Designing a nanobody against a YozE SAM-like domain

How can a binder cover greasy side chains without stranding the charged groups beside them? That is the problem posed by this site on a YozE SAM-like domain-containing protein from Cytophagales, where nonpolar and acidic residues lie close together. Burying nonpolar surface generally helps proteins associate, while taking water away from a charge is costly unless a partner replaces it.

Target sequence: MNRKYLVDTTTREYICVALKKGQDWIPNNQDSLPGFMDSRVNSDADEFELLTGEFSDNNFFEKWIRNGTNYLAK

Starting nanobody: EVQLVESGGGLVQPGGSLTLSCAASGFTSDLPFMAWYRQAPGKKRELVAGVIEGIIIMYMDSVKGRFTISRDNAKNSVYLQMNSLRAEDTAVYYCAAFYEDDGRRQYWGQGTLVTVSS

Predicted structure:
Amino acid sequence: MNRKYLVDTTTREYICVALKKGQDWIPNNQDSLPGFMDSRVNSDADEFELLTGEFSDNNFFEKWIRNGTNYLAK
Amino acid sequence: EVQLVESGGGLVQPGGSLTLSCAASGFTSDLPFMAWYRQAPGKKRELVAGVIEGIIIMYMDSVKGRFTISRDNAKNSVYLQMNSLRAEDTAVYYCAAFYEDDGRRQYWGQGTLVTVSS
Repeated sequence: MNRKYLVDTTTREYICVALKKGQDWIPNNQDSLPGFMDSRVNSDADEFELLTGEFSDNNFFEKWIRNGTNYLAK
Repeated sequence: EVQLVESGGGLVQPGGSLTLSCAASGFTSDLPFMAWYRQAPGKKRELVAGVIEGIIIMYMDSVKGRFTISRDNAKNSVYLQMNSLRAEDTAVYYCAAFYEDDGRRQYWGQGTLVTVSS
């Protein structure tokens, strides 16, 4: 099952935001997204960068997910 | 160059409604994440609502059920419908876009003031 992630490239923290079912993306972890976002905005805005990407994109996965920190496992 | 222009702010009584608009220009429709933030005097900026790729929608807890974010891809616009407004909603509201391109960028509008007062 393919997954879509939001990554803070400064902290290397990530959160899964959608799961693919058939041809459709189904939102995931929506109740946790505001907390993820708020912890970034309370710092200087120029100090965080956000990236979206998919589990099936091997370059994205290897760079950000394999060695990143799952926000929900903290 | 991406530009974000907010409009729709103003003075409204408690219990009233406003619609904020954000017109985005100067980009190639590669704005996967747009959001509304707000900042009250003396407070830190906080997320109000966000939309990722038109399918993942988020709201801060205090606005759930009262505010609705929506996006019109044909107009490159994002909106915030604010209902049941309260004094604590008083803030400058900012449109933000998290543009994923070479070098990654954040883009912010200049803000629109919403005042909720009798």

All structures and binding effects here come from computation, not experiment. Residues are numbered sequentially along each chain, not by an antibody scheme. Each candidate is made from the incumbent, the best binder so far, and compared with it.

What happens to complex formation with I to P at position 57, Y to F at position 59 and R to K at position 104?

Result: It is predicted to be disfavoured, and the starting design stays. In CDR2, P57 keeps a backbone hydrogen bond to target Q30, and F59 grazes target P34 as the tyrosine does. In CDR3, K104 replaces arginine against target E49. These similar contacts do not explain the loss.

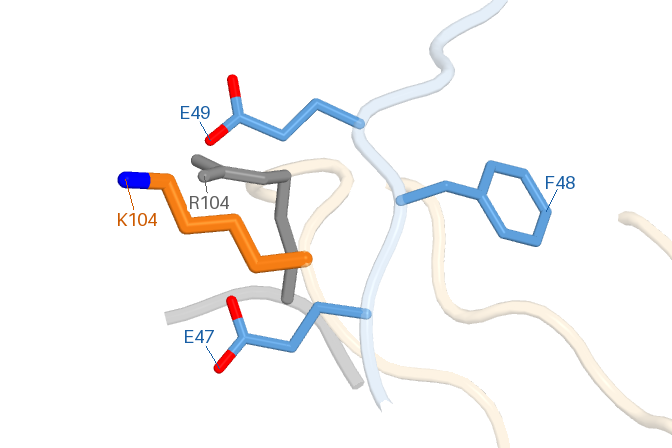
R to K at position 104 near target E47, F48 and E49, with the old binder overlaid on the new pose, the old side chain gray, the new one orange and target residues blue. Here and below, any dashes link polar atoms that lie close in one sampled model; the text counts only contacts that most of the models share.

True or false: I to W at position 55 would favour binding over the incumbent?

Result: True, as predicted, and W55 is carried forward. Isoleucine at this CDR2 position rests only on target W25, whereas tryptophan also reaches A18, I26 and P27. Its broad ring probably buries more of this nonpolar patch.

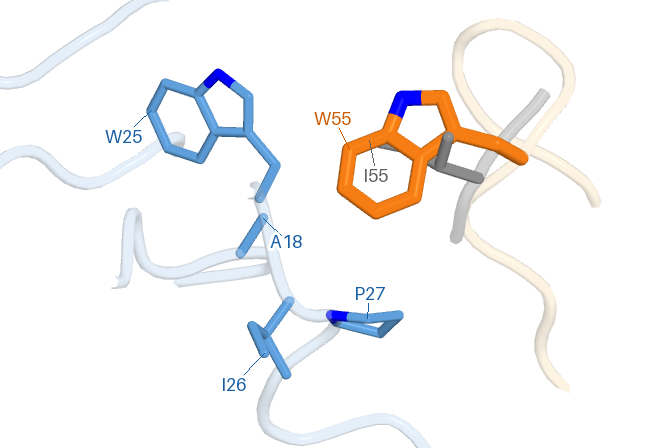
I to W at position 55, with target A18, W25, I26 and P27.

Is a candidate with I to V at position 56 and Q to K at position 106 worth synthesizing for tighter binding?

Result: No, it is predicted to bind worse. The shorter V56 in CDR2 only brushes target V17 and L33, where isoleucine sits against V17. In CDR3, K106 still touches target F48 and adds V41, but its hydrogen bonding moves from the backbone of F48 to that of V41 and A45. Binder F33 also loses target L6. Looser packing may be the cost, though neither mutation is isolated.

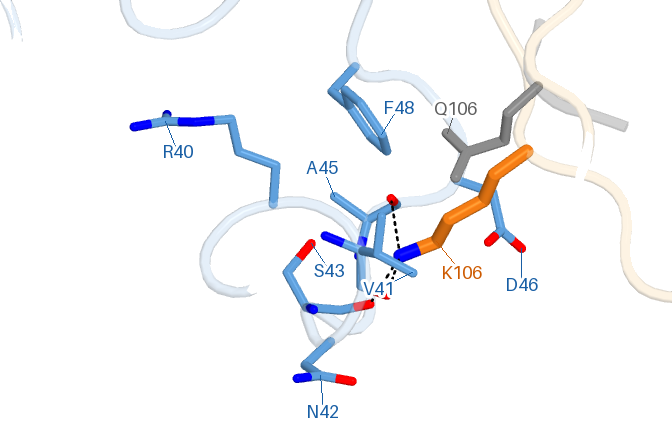
Q to K at position 106, with target R40, V41, N42, S43, A45, D46 and F48.

How does I to A at position 57 affect complex formation?

Result: It is predicted to be about unaffected, so the incumbent stays. The hydrogen bond to target Q30 uses the binder's backbone, which alanine also supplies. Elsewhere, gains may offset losses: binder E53 picks up target T52 and binder M58 picks up target M37, while binder F33 and W55 lose target L6 and I26, respectively.

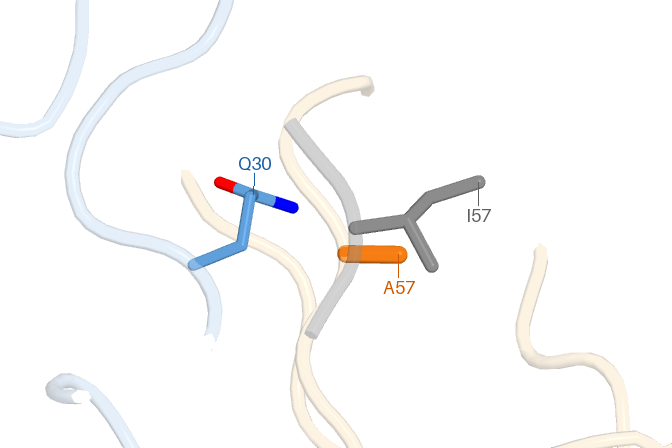
I to A at position 57, beside target Q30.

True or false: W to D at position 55 would favour binding?

Result: False; predicted binding is far worse. Aspartate keeps no lasting contact with the target, giving up A18, W25, I26 and P27. A new contact between binder I56 and target K4 does not make up for it. A short, charged side chain appears ill suited to covering this nonpolar patch.

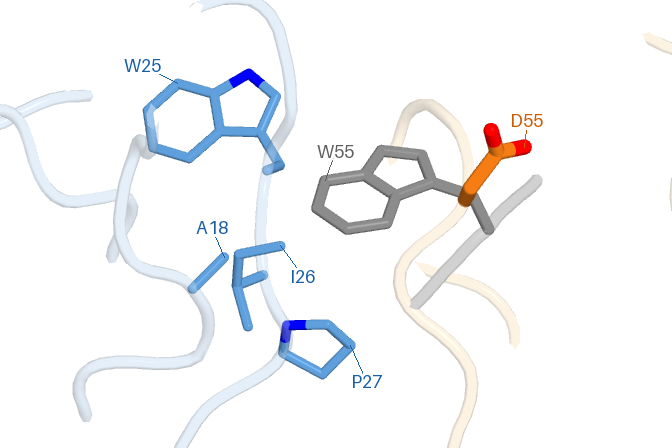
W to D at position 55, with target A18, W25, I26 and P27.

For tighter binding, is it worth making F to I at position 33 together with I to G at position 56?

Result: No, weaker binding is expected. In CDR1, I33 keeps target L6 and L50 and trades M37 for L51 and T52. Glycine, having no side chain, lets go of target V17. The binder shifts, and its W55 exchanges target I26 for V17, while its M58 and R105 reach target M37 and E49, respectively. Lost packing and added flexibility at position 56 are plausible causes, but this pair cannot assign blame.

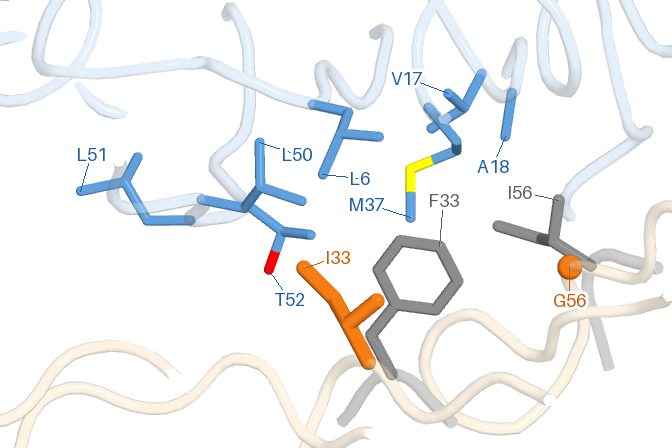
F to I at position 33 and I to G at position 56, with target L6, V17, A18, M37, L50, L51 and T52.

What do E to Q at position 53 and R to K at position 104 do to complex formation?

Result: It is predicted to be disfavoured. E53 in CDR2 lies against target K4 and forms a salt bridge with it, whereas neutral Q53 hydrogen bonds to target T52. K104 engages target E49 more closely than the arginine, adding a backbone hydrogen bond. The missing charge pair is a likely cost, although the mutations come together.

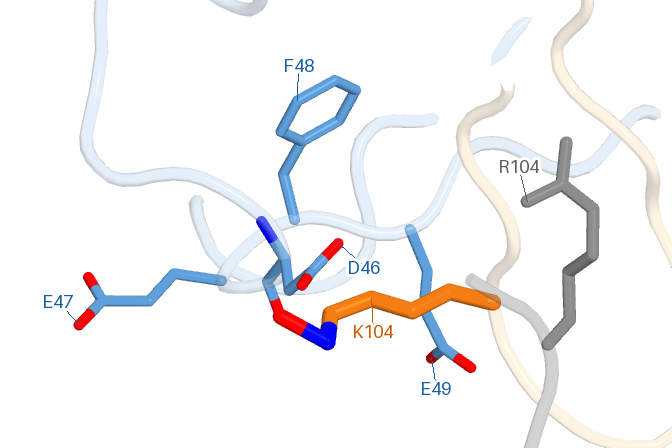
R to K at position 104, with target D46, E47, F48 and E49.

True or false: M to F at position 58, F to Y at position 98 and Q to R at position 106 would together favour binding?

Result: True, according to the prediction, and all three enter the incumbent. F58 in CDR2 keeps methionine's contacts with target L33 and P34 and adds Q30 and M37, suggesting that a ring covers this helical face better. In CDR3, Y98 retains target M37, F48 and L50. R106 stays against target F48 but moves its hydrogen bond from that residue's backbone to the backbone of R40. Binder E53 also gains a hydrogen bond to target T52. No single mutation can take the credit.

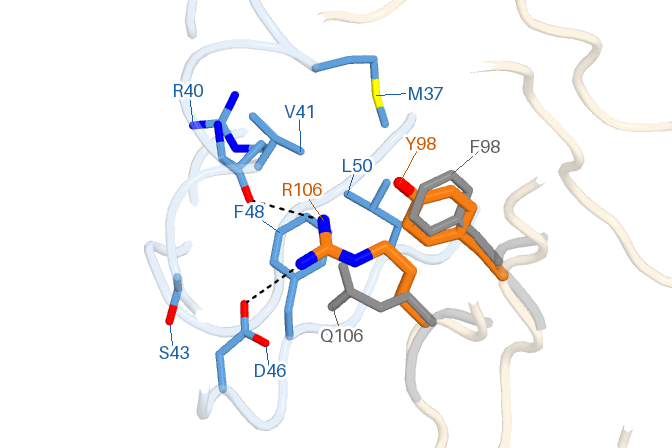
Q to R at position 106 and F to Y at position 98, with target M37, R40, V41, S43, D46, F48 and L50.

Does P to L at position 32 with I to A at position 57 merit synthesis as a tighter binder?

Result: No, it is modelled as binding worse. A57 keeps the backbone bond to target Q30. L32 in CDR1 reaches target F48 and L50, where proline has no stable contact. Binder F33 and Y98 lose target L50 as binder I52 and E53 take it up, and E53 loses its bond to target T52. Leucine may be disturbing useful packing, at a cost that a new salt bridge from binder R105 to target E47 does not repay.

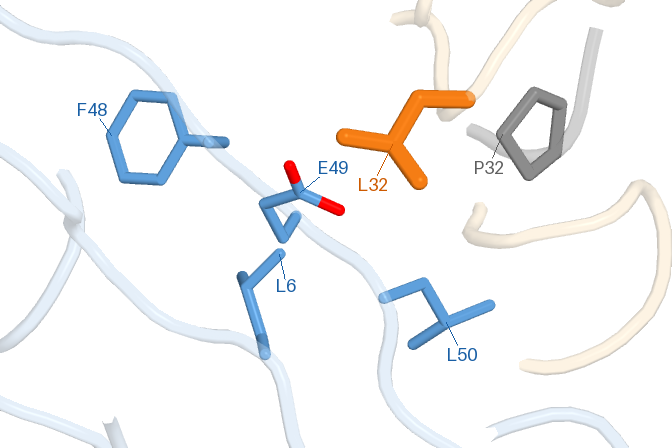
P to L at position 32, with target L6, F48, E49 and L50.

How does complex formation respond to L to P at position 31 and R to K at position 104?

Result: It is predicted to be essentially unchanged, and neither mutation is kept. Position 31 in CDR1 has no persistent target contact with either side chain. K104 settles against target E49, which the arginine only skims, with no evident net benefit.

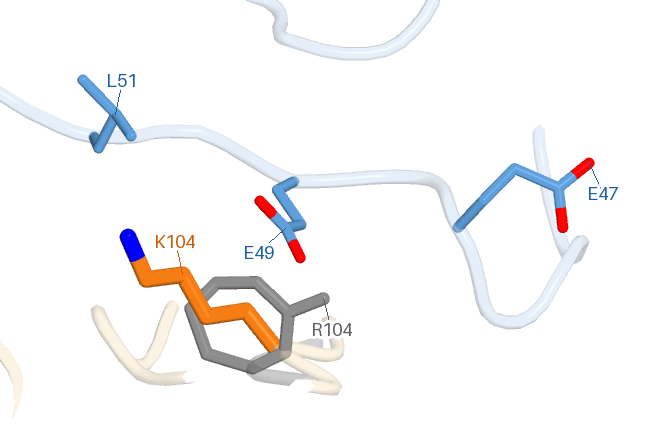
R to K at position 104, with target E47, E49 and L51.

True or false: D to S at position 30 with F to I at position 33 would favour binding?

Result: True; predicted binding improves, and this candidate becomes the incumbent. I33 again keeps target L6 and L50 and exchanges M37 for L51 and T52, so its branched side chain may suit these strand residues. Position 30 in CDR1 makes no lasting contact before or after, though removing a negative charge could help near an acidic target. Either mutation may contribute, and the earlier loss with I33 now points more towards its partner, G56.

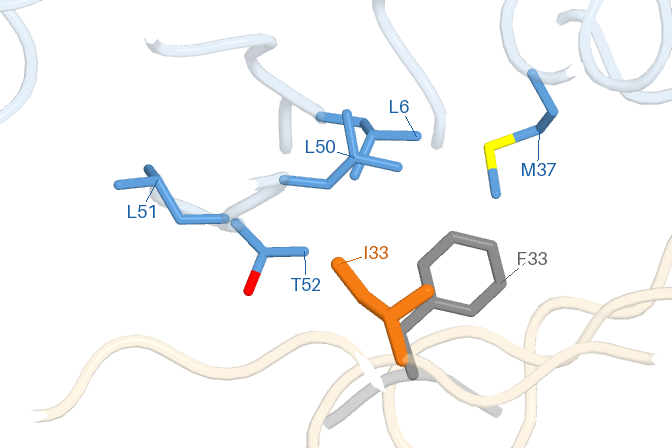
F to I at position 33, with target L6, M37, L50, L51 and T52.

Is P to L at position 32, on its own, worth making for tighter binding?

Result: No, it is predicted to bind worse. Proline just brushes target T52, while leucine lies against F48, E49 and L50. Neighbouring I33 gains target F48 but loses L50 and T52. Binder I52 and E53 move onto target L50, and E53 no longer packs against target K4. As before, leucine seems to win its contacts at its neighbours' expense.

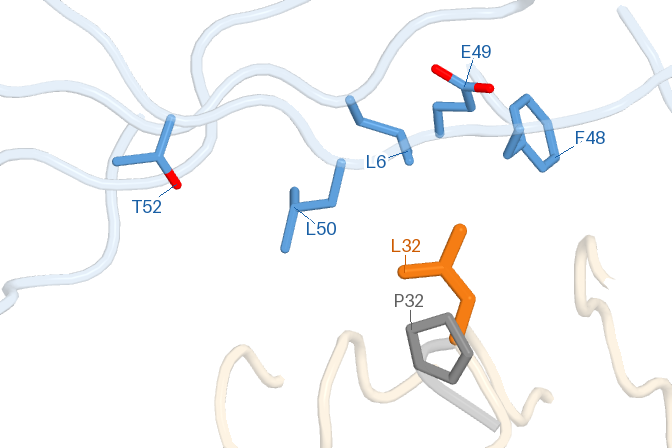
P to L at position 32, with target L6, F48, E49, L50 and T52.

What is the effect on complex formation of I to A at position 57, Y to D at position 99 and R to K at position 104?

Result: It is predicted to be disfavoured. A57 preserves the backbone bond to target Q30, and K104 forms a salt bridge with target E49. D99 in CDR3 loses tyrosine's light touch on E49. Binder I33 loses target L50 and T52, binder I52 and E53 take up L50, and E53 loses its bond to T52. This rearrangement, or the added negative charge, may outweigh the salt bridge.

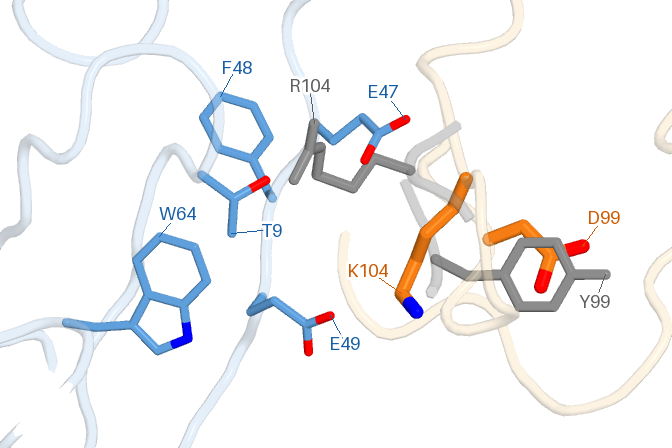
R to K at position 104 and Y to D at position 99, with target T9, E47, F48, E49 and W64.

True or false: Y to L at position 98, E to D at position 100 and D to G at position 101 would favour binding?

Result: False; these CDR3 mutations are predicted to disfavour it. L98 keeps target F48 but loses M37 and L50. D100 withdraws from the like charge of target E49, and position 101 has no stable contact either way. Binder I33 again cedes target L50 to binder I52 and E53 and loses target T52, while I52 leaves target L33. Losing the ring's coverage plausibly costs more than easing the repulsion returns.

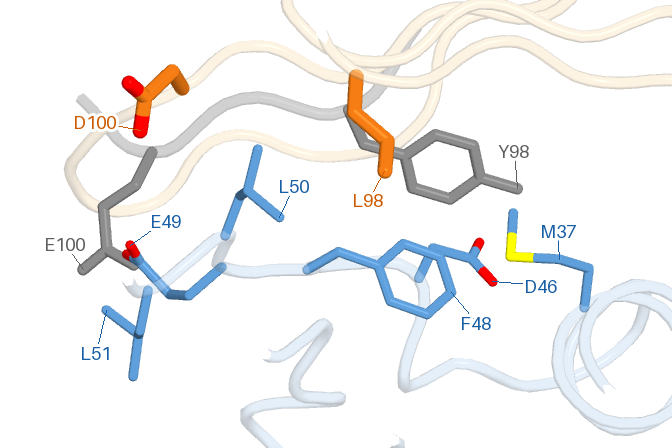
Y to L at position 98 and E to D at position 100, with target M37, D46, F48, E49, L50 and L51.

Would Y to F at position 99 be worth synthesizing to tighten binding?

Result: No, computed binding is worse. Without the hydroxyl, the glancing contact with target E49 disappears. Binder I33 also loses target L6, L50 and T52, as binder I52 and E53 meet L50. The direct change is so small that the cost may be mostly indirect.

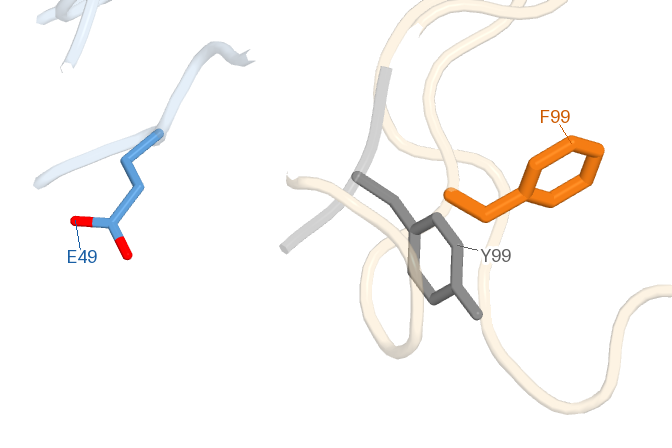
Y to F at position 99, with target E49.

What does I to A at position 57 do to complex formation in the present incumbent?

Result: It is now predicted to be disfavoured. The backbone bond to target Q30 survives, but binder I33 loses target L50 and T52. Binder I52 leaves target L33 and, with binder E53, meets L50. The same mutation is about neutral in an earlier incumbent, so any support that isoleucine gives the loop seems to depend on the surrounding sequence.

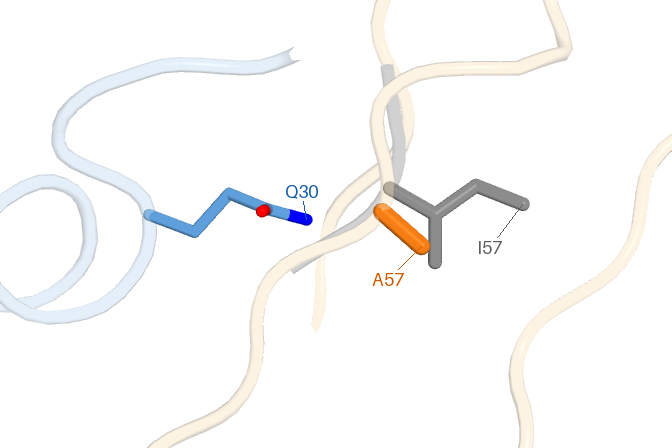
I to A at position 57, with target Q30.

True or false: R to H at position 104 would favour binding?

Result: False; binding is predicted to weaken. Histidine replaces arginine's packing against target E49 with a hydrogen bond, and binder E100 no longer sits close to that like charge. The contacts alone do not explain the loss, though a shorter, mostly neutral side chain may complement this acidic stretch less well.

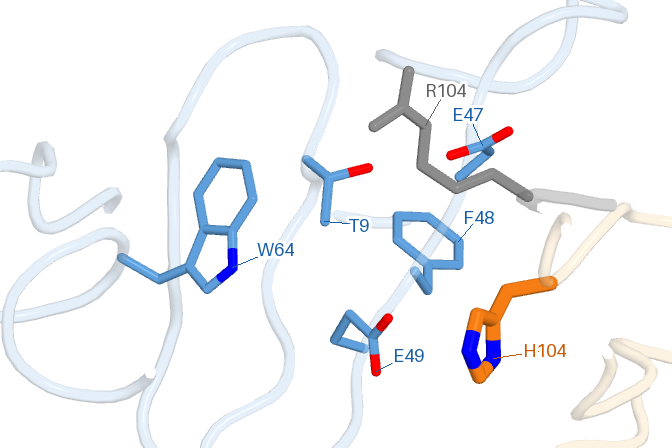
R to H at position 104, with target T9, E47, F48, E49 and W64.

The best design overall carries S30, I33, W55, F58, Y98 and R106. It is predicted to bind far better than the starting nanobody, with moderate confidence in its modelled interface.

Final sequence: EVQLVESGGGLVQPGGSLTLSCAASGFTSSLPIMAWYRQAPGKKRELVAGVIEGWIIFYMDSVKGRFTISRDNAKNSVYLQMNSLRAEDTAVYYCAAYYEDDGRRRYWGQGTLVTVSS

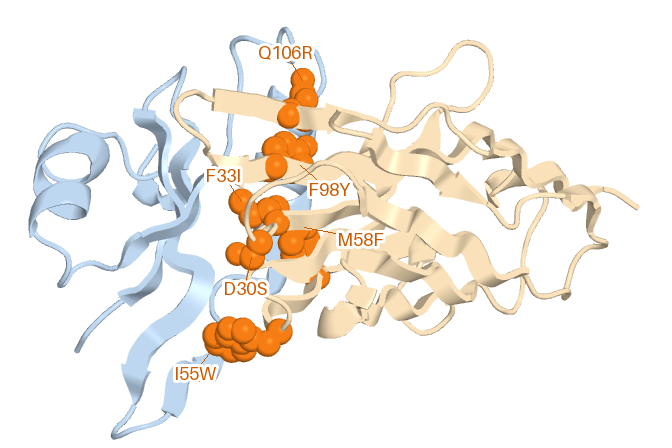
The final complex, with the target pale blue, the binder pale orange and side chains that differ from the start as orange spheres.

What does this target want from a binder? The predictions favour broad nonpolar coverage. The clearest case is tryptophan at binder position 55, over target A18, W25, I26 and P27. With support only from combined mutations, they also favour phenylalanine at 58 against the target helix, an aromatic ring at 98 over target M37, F48 and L50, isoleucine at 33 on the target strands, and isoleucine at 56 against target V17.

Around that core, the favoured design pairs binder E53 with target K4, binder K64 with target D31 and binder R105 with target D46. It places a long, positive side chain at 104 beside target E49, and arginine at 106 along the target backbone. Its framework adds packing on target P34, M37 and V41.

The predictions argue against aspartate at 55, leucine at 32, histidine at 104 and replacing Y99 or, in the final sequence, I57. Less directly, they discourage shrinking residues 56 and 98 or neutralizing E53. Added contacts do not guarantee a gain, and candidates that draw binder I33 away from target L50 and T52 are consistently predicted to bind worse.